# Fitting a minibinder to a Streptomyces DUF6299 protein

The binder covers a sheet of strands and neighbouring loops on a DUF6299 domain-containing protein from an unclassified Streptomyces. This surface offers a hydrophobic patch, a proline-rich loop and a glycine-rich strand flanked by arginines.

Target sequence: MPLRPVLGALGAAAAAVLALSTPATAAPDANLTIDQTARLSADGTVTVYGTYRCFDANGLVFVGAAISQDPSATRYGIGGTRAVCDGAYHRWHNSGTVTPNRLTPGPARVEAALVELSSHNGLPLPDIHATRHRDVVLVAD

Starting binder, 73 residues: DIILDLVEELEKENALDHIDLIAASFIFKAIPISEKNLRKTVKKKFSNYAEEDIEKYIKILKKILKKYGLLIQ

Co-folded model of the target and the binder:
Amino acid sequence: MPLRPVLGALGAAAAAVLALSTPATAAPDANLTIDQTARLSADGTVTVYGTYRCFDANGLVFVGAAISQDPSATRYGIGGTRAVCDGAYHRWHNSGTVTPNRLTPGPARVEAALVELSSHNGLPLPDIHATRHRDVVLVAD
Amino acid sequence: DIILDLVEELEKENALDHIDLIAASFIFKAIPISEKNLRKTVKKKFSNYAEEDIEKYIKILKKILKKYGLLIQ
Repeated sequence: MPLRPVLGALGAAAAAVLALSTPATAAPDANLTIDQTARLSADGTVTVYGTYRCFDANGLVFVGAAISQDPSATRYGIGGTRAVCDGAYHRWHNSGTVTPNRLTPGPARVEAALVELSSHNGLPLPDIHATRHRDVVLVAD
Repeated sequence: DIILDLVEELEKENALDHIDLIAASFIFKAIPISEKNLRKTVKKKFSNYAEEDIEKYIKILKKILKKYGLLIQ
């Protein structure tokens, strides 16, 4: 049924044309990922991994991250990584040490942000390009 | 340059986590600012962070604000 598959293709082509509007979604704010597995060393050092992609930034851009683990709502900073905003996908990883170590292997929650710092009247002005929140698994080294 | 100085201090302390929140303190809290009000503001903004992280943020912000004459009595 060439014409009816083509009708489905026309209906799907209308939806596919909307899907083929990919240039409109070429730089989604969600171009920041967090890997499902993070590392926990015996001294409380946490390492988190992921990917990012960003475009033509005017200021300095960083991936910053923090971790928490139920039942505590306390967040621990796990450092930042300088980002390269050239339109390509890059990997990032952040490490931070929780002293004394209050984290254990198992489920945890990571929050990360891709943040530009630009100058506004000589003061830092943050511009958040992306945020990501993910449940991860801390794996003992 | 206040941005470069801020980044340098944050790198020294491995404190580039949530950099957007730290930087926003310069903009939203009526600088120049007293140390008392700086501490109040940072503790409120980072209330769910470990105390060790909060004190680190305050230390860095004090140093930068003082350097630029934005920390008052």

All structures and binding outcomes here are predicted, and none is measured. Each trial makes swaps in the running best, initially the starting binder.

## The binder's loops and nearby helices

In trial 1, is L4M+E11L+N48D likely to gain or lose affinity?

Prediction: likely to lose a great deal. Binder Asn48 originally shares a backbone hydrogen bond with target Arg75, while the binder's Leu4 and Glu11 only graze the surface. The variant has no reliable pose, so contacts cannot identify the damaging swap.

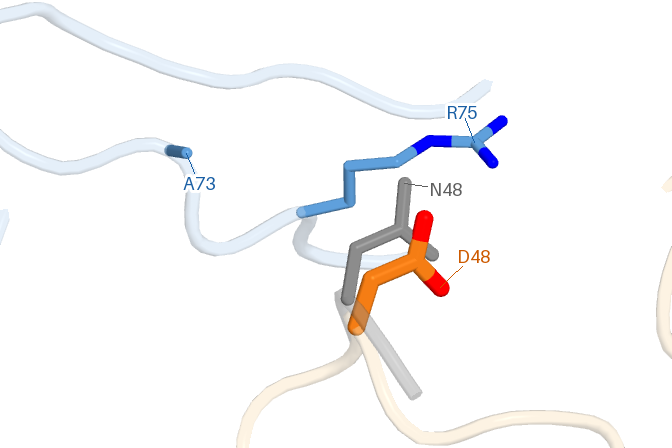
N48D beside target Ala73 and Arg75, with the old side chain gray, the new one orange and target residues blue. Dashes in these pictures mark polar contacts in a single prediction; the discussion ignores those that don't recur across predictions.

Does N48S+Y49K+L70F reduce affinity in trial 2?

Prediction: yes, affinity seems to drop sharply. Binder Tyr49 starts against target Ala66 and Arg75. Lysine removes the ring and may bring like charges together, though no dependable pose emerges to confirm this.

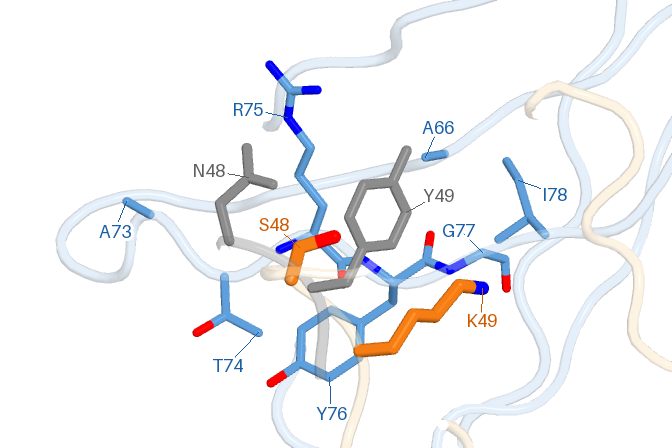
Y49K and N48S, laid onto the earlier pose, near target Ala66 and Arg75.

What, in brief, is the effect of L4V+Y49W+L70F in trial 3?

Prediction: strongly negative. Tryptophan keeps binder position 49 aromatic, yet the variant cannot be placed with confidence. Its larger ring may fit poorly beside target Ala66 and Arg75, but the other swaps could also be responsible.

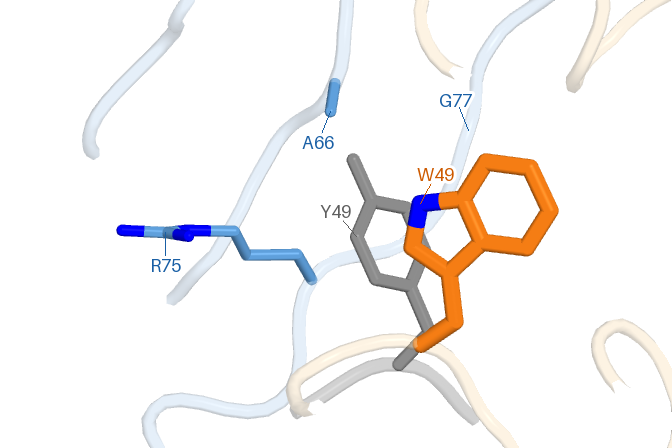
Y49W beside target Ala66, Arg75 and Gly77.

How does affinity change with N14G+L16A+F26Y in trial 4?

Prediction: it falls steeply. In the running best, binder Asn14 hydrogen-bonds to the backbone of target Ser95, binder Leu16 covers target Phe62 and Gly80, and binder Phe26 meets target Pro124. Glycine and alanine strip away a bonding group and hydrophobic bulk, which may explain why no clear pose remains.

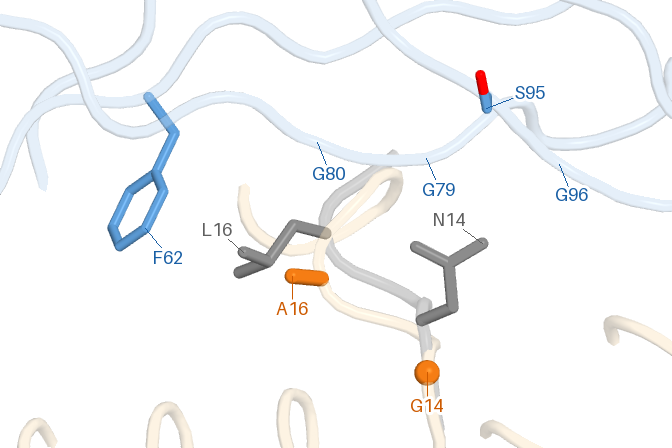
L16A and N14G near target Phe62, Gly80 and Ser95.

Should we expect N14T+L16Q+D20E to gain or lose affinity in trial 5?

Prediction: a large loss is likely. Glutamine makes binder position 16 polar where leucine lay against target Phe62, and glutamate lengthens binder Asp20 beside target Val115 and Ile128. Either could disturb packing, but the pose is too uncertain to tell.

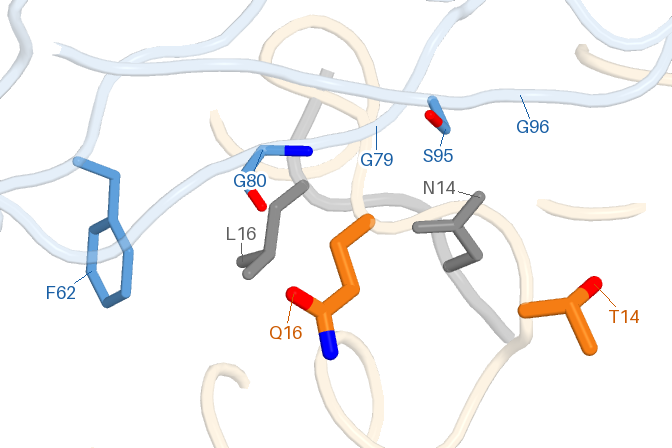
L16Q and N14T, laid onto the earlier pose, near target Phe62 and Ser95.

## The hydrophobic patch and proline-rich loop

Does I19K+E52V+L70K weaken binding in trial 6?

Prediction: yes, apparently by a wide margin. Binder Ile19 sits among target Phe62, Val115 and Leu117, whereas its replacement lysine ends up near the like charge of target Arg75. E52V also removes a salt bridge to target Arg102, so both packing and electrostatics probably suffer.

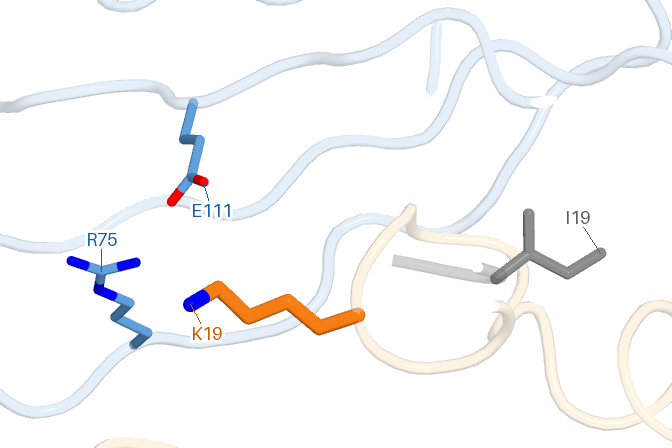
I19K near target Arg75 and Glu111, with the old binder laid onto the new pose.

What effect does I3L+L6Q+D53R have in trial 7?

Prediction: very negative. On the binder's first helix, Ile3 and Leu6 both rest on target Pro124; elsewhere, binder Asp53 bonds to the backbone of target Gly77. Added polarity on the helix and the reversed charge are plausible costs, though there is no trustworthy pose to inspect.

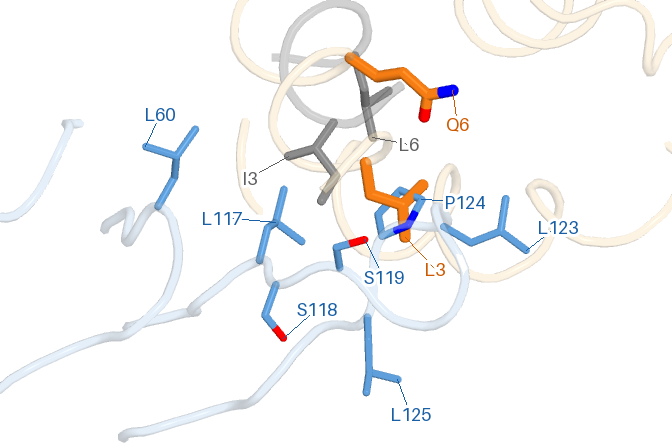
I3L and L6Q, laid onto the earlier pose, near target Ser118, Ser119 and Pro124.

What happens to affinity with I3V+I19V+F26I in trial 8?

Prediction: it rises. Binder Val3 exchanges target Ser118 for Leu117, and binder Val19 gives up Leu117 while keeping target Phe62 and Val115. Binder Ile26 still meets target Pro124, and binder Ile27 gains target Pro126. Smaller hydrophobic side chains may let the helices settle more snugly, although no swap is tested alone. All three carry forward into the new running best.

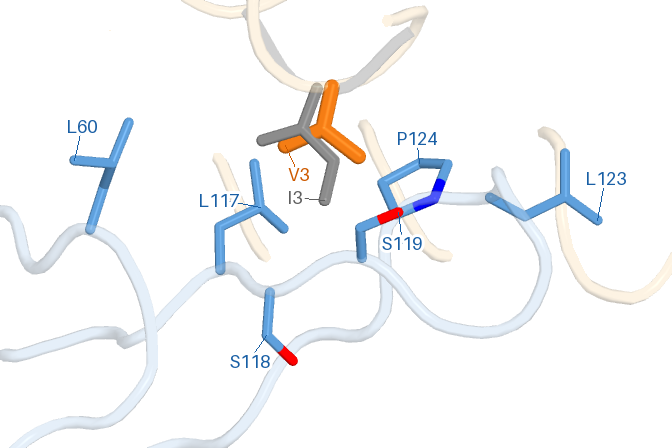
I3V beside target Leu117, Ser119 and Pro124.

## The glycine-rich strand and its flanks

Is D1K+D17I+E52R likely to gain or lose affinity in trial 9?

Prediction: likely to lose heavily. Binder Asp17 lies over target Gly77 and Gly79 and pairs its backbone with target Ala65. Isoleucine goes to target Phe62 instead, and the binder shifts, its Val19 and Asp20 leaving target Val115. E52R trades the salt bridge with target Arg102 for a bond to the backbone of target Thr97. The new contacts apparently fail to compensate.

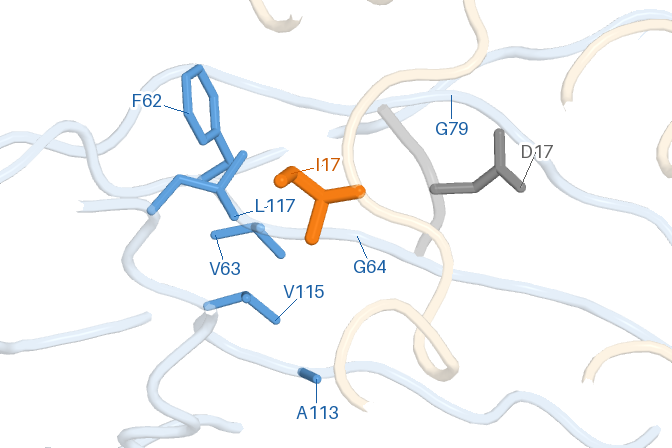
D17I near target Phe62, Gly79 and Val115.

Does L16F+I26L+D53N reduce affinity in trial 10?

Prediction: yes, affinity seems to decrease. Binder Phe16 keeps target Phe62 but loses Gly80, while binder Leu26 and Asn53 preserve the old contacts. Binder Ile27 also leaves target Pro126, suggesting that similar chemistry in a different shape can loosen the fit.

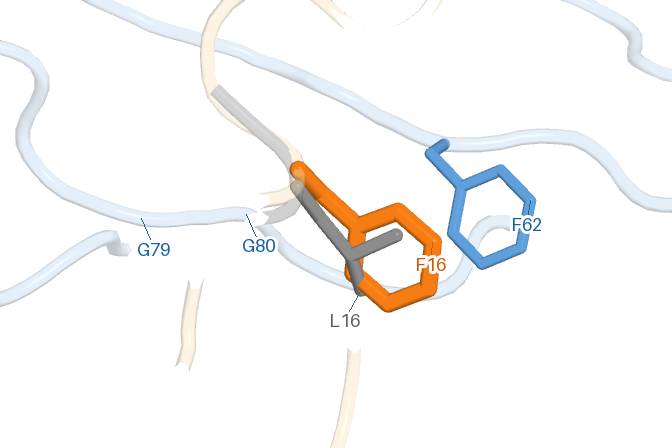
L16F beside target Phe62, Gly79 and Gly80.

Briefly, what is the effect of L4H+D17I+A50G in trial 11?

Prediction: strongly negative. Binder His4 settles against target Leu60, but binder Ile17 again lacks the contacts with target Ala65 and Gly79. Binder Gly50 keeps its backbone bond to target Arg75 while losing alanine's packing against target Tyr76. Both loops probably lie less securely along the strand.

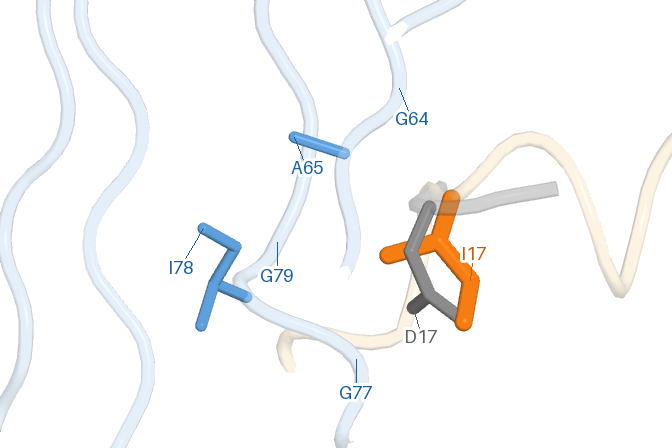
D17I near target Ala65, Gly77 and Gly79.

How does affinity respond to K29S+N48D+E51K in trial 12?

Prediction: it rises. Binder Asp48 retains the backbone bond to target Arg75 and adds a salt bridge with it. Binder positions 29 and 51 make no lasting contact before or after. The pose shifts: binder Val7 moves from target Leu60 and Phe62 to Leu117, binder Asn14 gains a bond to the backbone of target Gly80, and binder His18 reaches target Arg75.

The charge pair is a tempting explanation, but N48D also appears in trial 1, so the accompanying swaps or the background must matter. This variant becomes the running best.

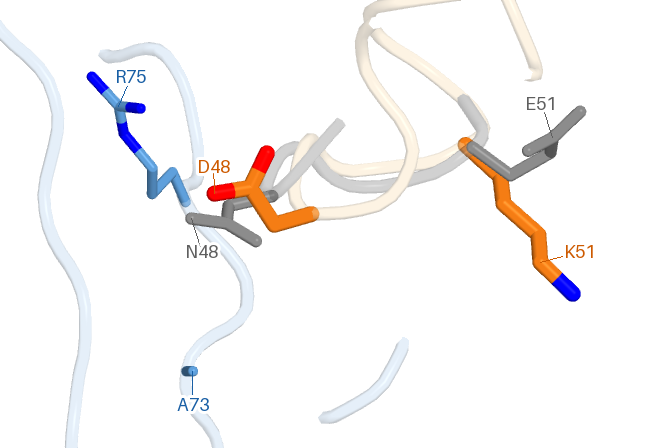
N48D and E51K, with target Ala73 and Arg75.

## The central loop and the rim of the interface

Will H18N+Y68H+Q73N probably gain or lose affinity in trial 13?

Prediction: it probably loses much of it. Binder His18 lies along target Arg75, Tyr76 and Gly77, hydrogen-bonding to the Gly77 backbone. In a shifted pose, asparagine meets target Ala113 instead. The other swapped positions have no stable contacts, making the missing histidine the likeliest cause.

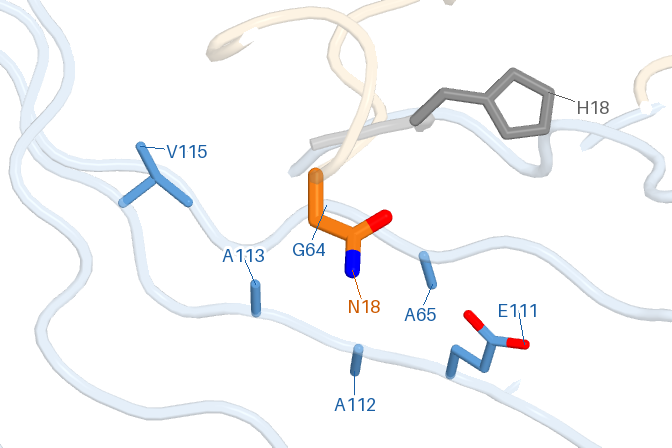
H18N near target Ala65 and Ala113, with the old binder laid onto the new pose.

Does L16A+H18F+V19K lower affinity in trial 14?

Prediction: yes, it seems to fall a long way. Binder Ala16 only brushes target Phe62, and binder Lys19 loses valine's hold on target Val115. Binder Phe18 has a ring but no side-chain hydrogen-bonding group, and moves to target Ala113. All three swaps may contribute.

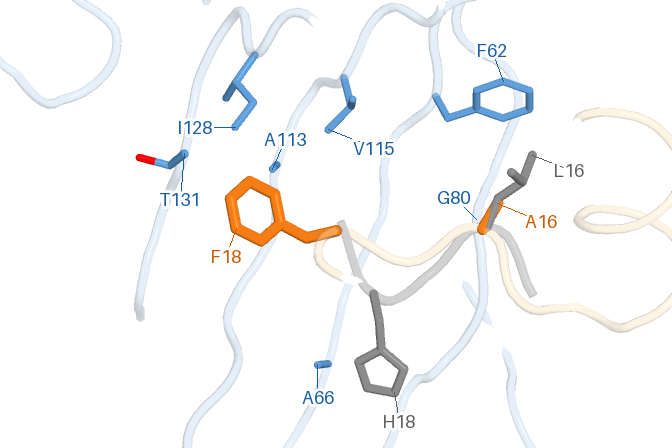
H18F and L16A near target Phe62, Ala113 and Val115.

What is the effect of E11D+A30V+Y49H in trial 15?

Prediction: very negative. Binder Glu11 forms a salt bridge with target Arg82 that aspartate, perhaps too short, fails to keep. Binder His49 still touches target Arg75 but lacks tyrosine's hydrogen bond. The pose shifts, plausibly because both ends of the strand are held more loosely.

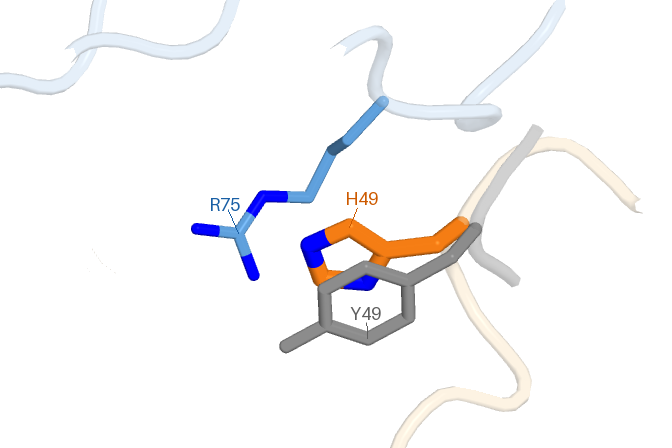
Y49H beside target Arg75.

What change in affinity follows D1A+E11L+I26L in trial 16?

Prediction: it falls sharply. Leucine at binder position 11 cannot form the salt bridge to target Arg82, and binder position 26 slips from target Pro126 to Pro124 as the pose moves. Every variant replacing Glu11 fares poorly, which suggests that its charge and reach both help.

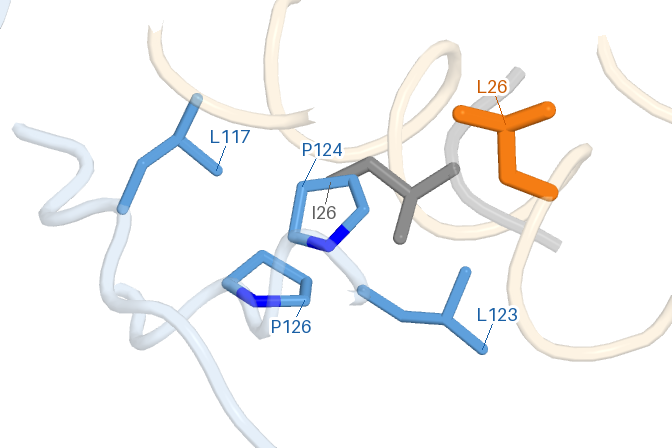
I26L near target Pro124 and Pro126.

Is a gain or a loss likelier for D17A+H18Q+D53Q in trial 17?

Prediction: a large loss of affinity. Binder Ala17 exchanges target Gly79 for Ile78, and binder Gln18 bonds to the backbone of target Ala65 instead of Gly77. Binder Gln53 keeps its bond to target Gly77, so the rearranged central loop seems the more probable cause.

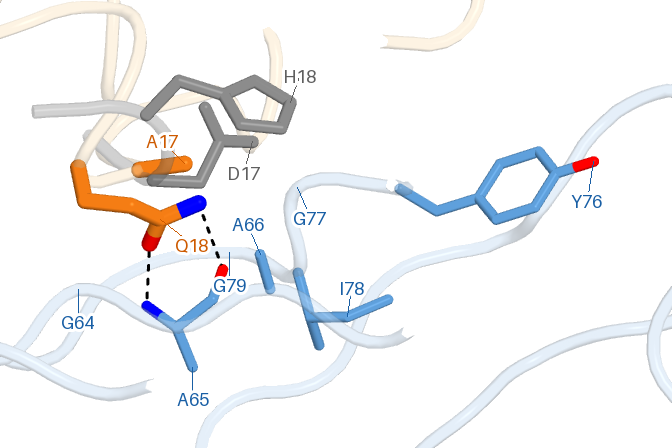
H18Q and D17A near target Ala65, Gly77 and Ile78.

Does D17Y+A30K+Y49N reduce affinity in trial 18?

Prediction: yes, it seems to decrease greatly. Binder Tyr17 keeps target Gly77 but loses Gly79, binder Asn49 scarcely reaches target Arg75, and binder His18 leaves target Arg75 and Tyr76. A new contact between binder Lys30 and target Pro124 apparently cannot offset the thinner coverage of the strand.

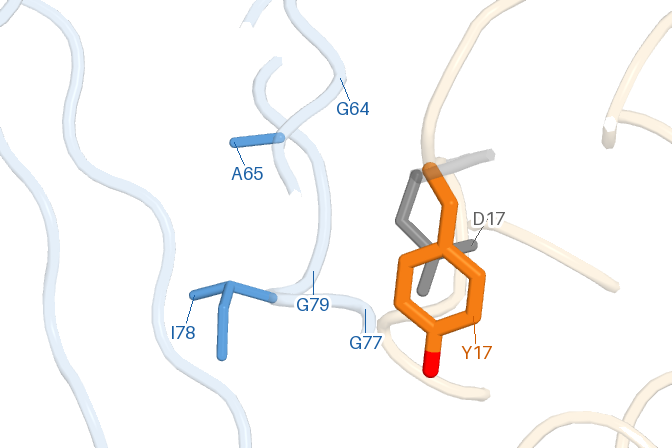
D17Y near target Gly77, Ile78 and Gly79.

## What this target wants

The best design overall comes from trial 12 and carries I3V+I19V+F26I+K29S+N48D+E51K. It is predicted to bind far better than the start, with a confidently modelled interface.

Final binder: DIVLDLVEELEKENALDHVDLIAASIIFSAIPISEKNLRKTVKKKFSDYAKEDIEKYIKILKKILKKYGLLIQ

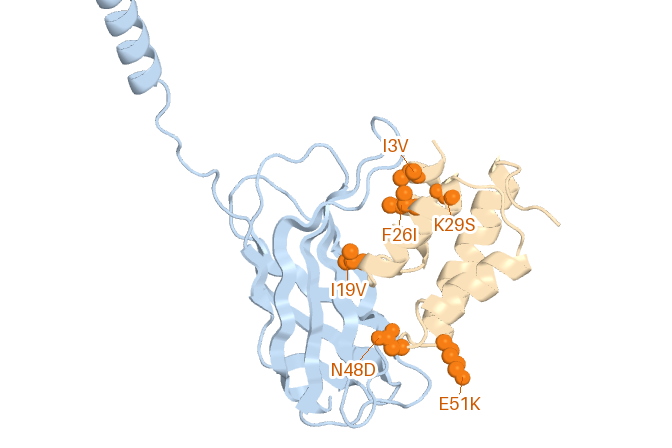
The whole final complex, with the target pale blue, the binder pale orange and side chains that differ from the start as orange spheres.

On the hydrophobic surface, the predictions favor modest aliphatic side chains. Binder Val7, Leu16, Val19 and Ile22 cover target Phe62, Val115 and Leu117, while binder Ala23, Ile26 and Ile27 meet target Leu125 and Pro126.

Along the strands, where glycines leave the backbone accessible, they favor hydrogen-bonding groups: binder Asn14 for target Gly80 and Ser95, and binder His18 and Asp53 for target Gly77, with binder Asp17 lying alongside. At the flanks, they favor acids for the arginines, pairing binder Glu11 with target Arg82 and binder Asp48 with target Arg75. Binder Tyr49 and Ala50 add packing and hydrogen bonds around Arg75.

The predictions argue against lysine at binder position 19, a tiny or polar residue at 16, nonpolar or aromatic residues at 17, and the tested replacements for Glu11, His18 and Tyr49. Because swaps always come in groups, each preference for a single position remains an inference.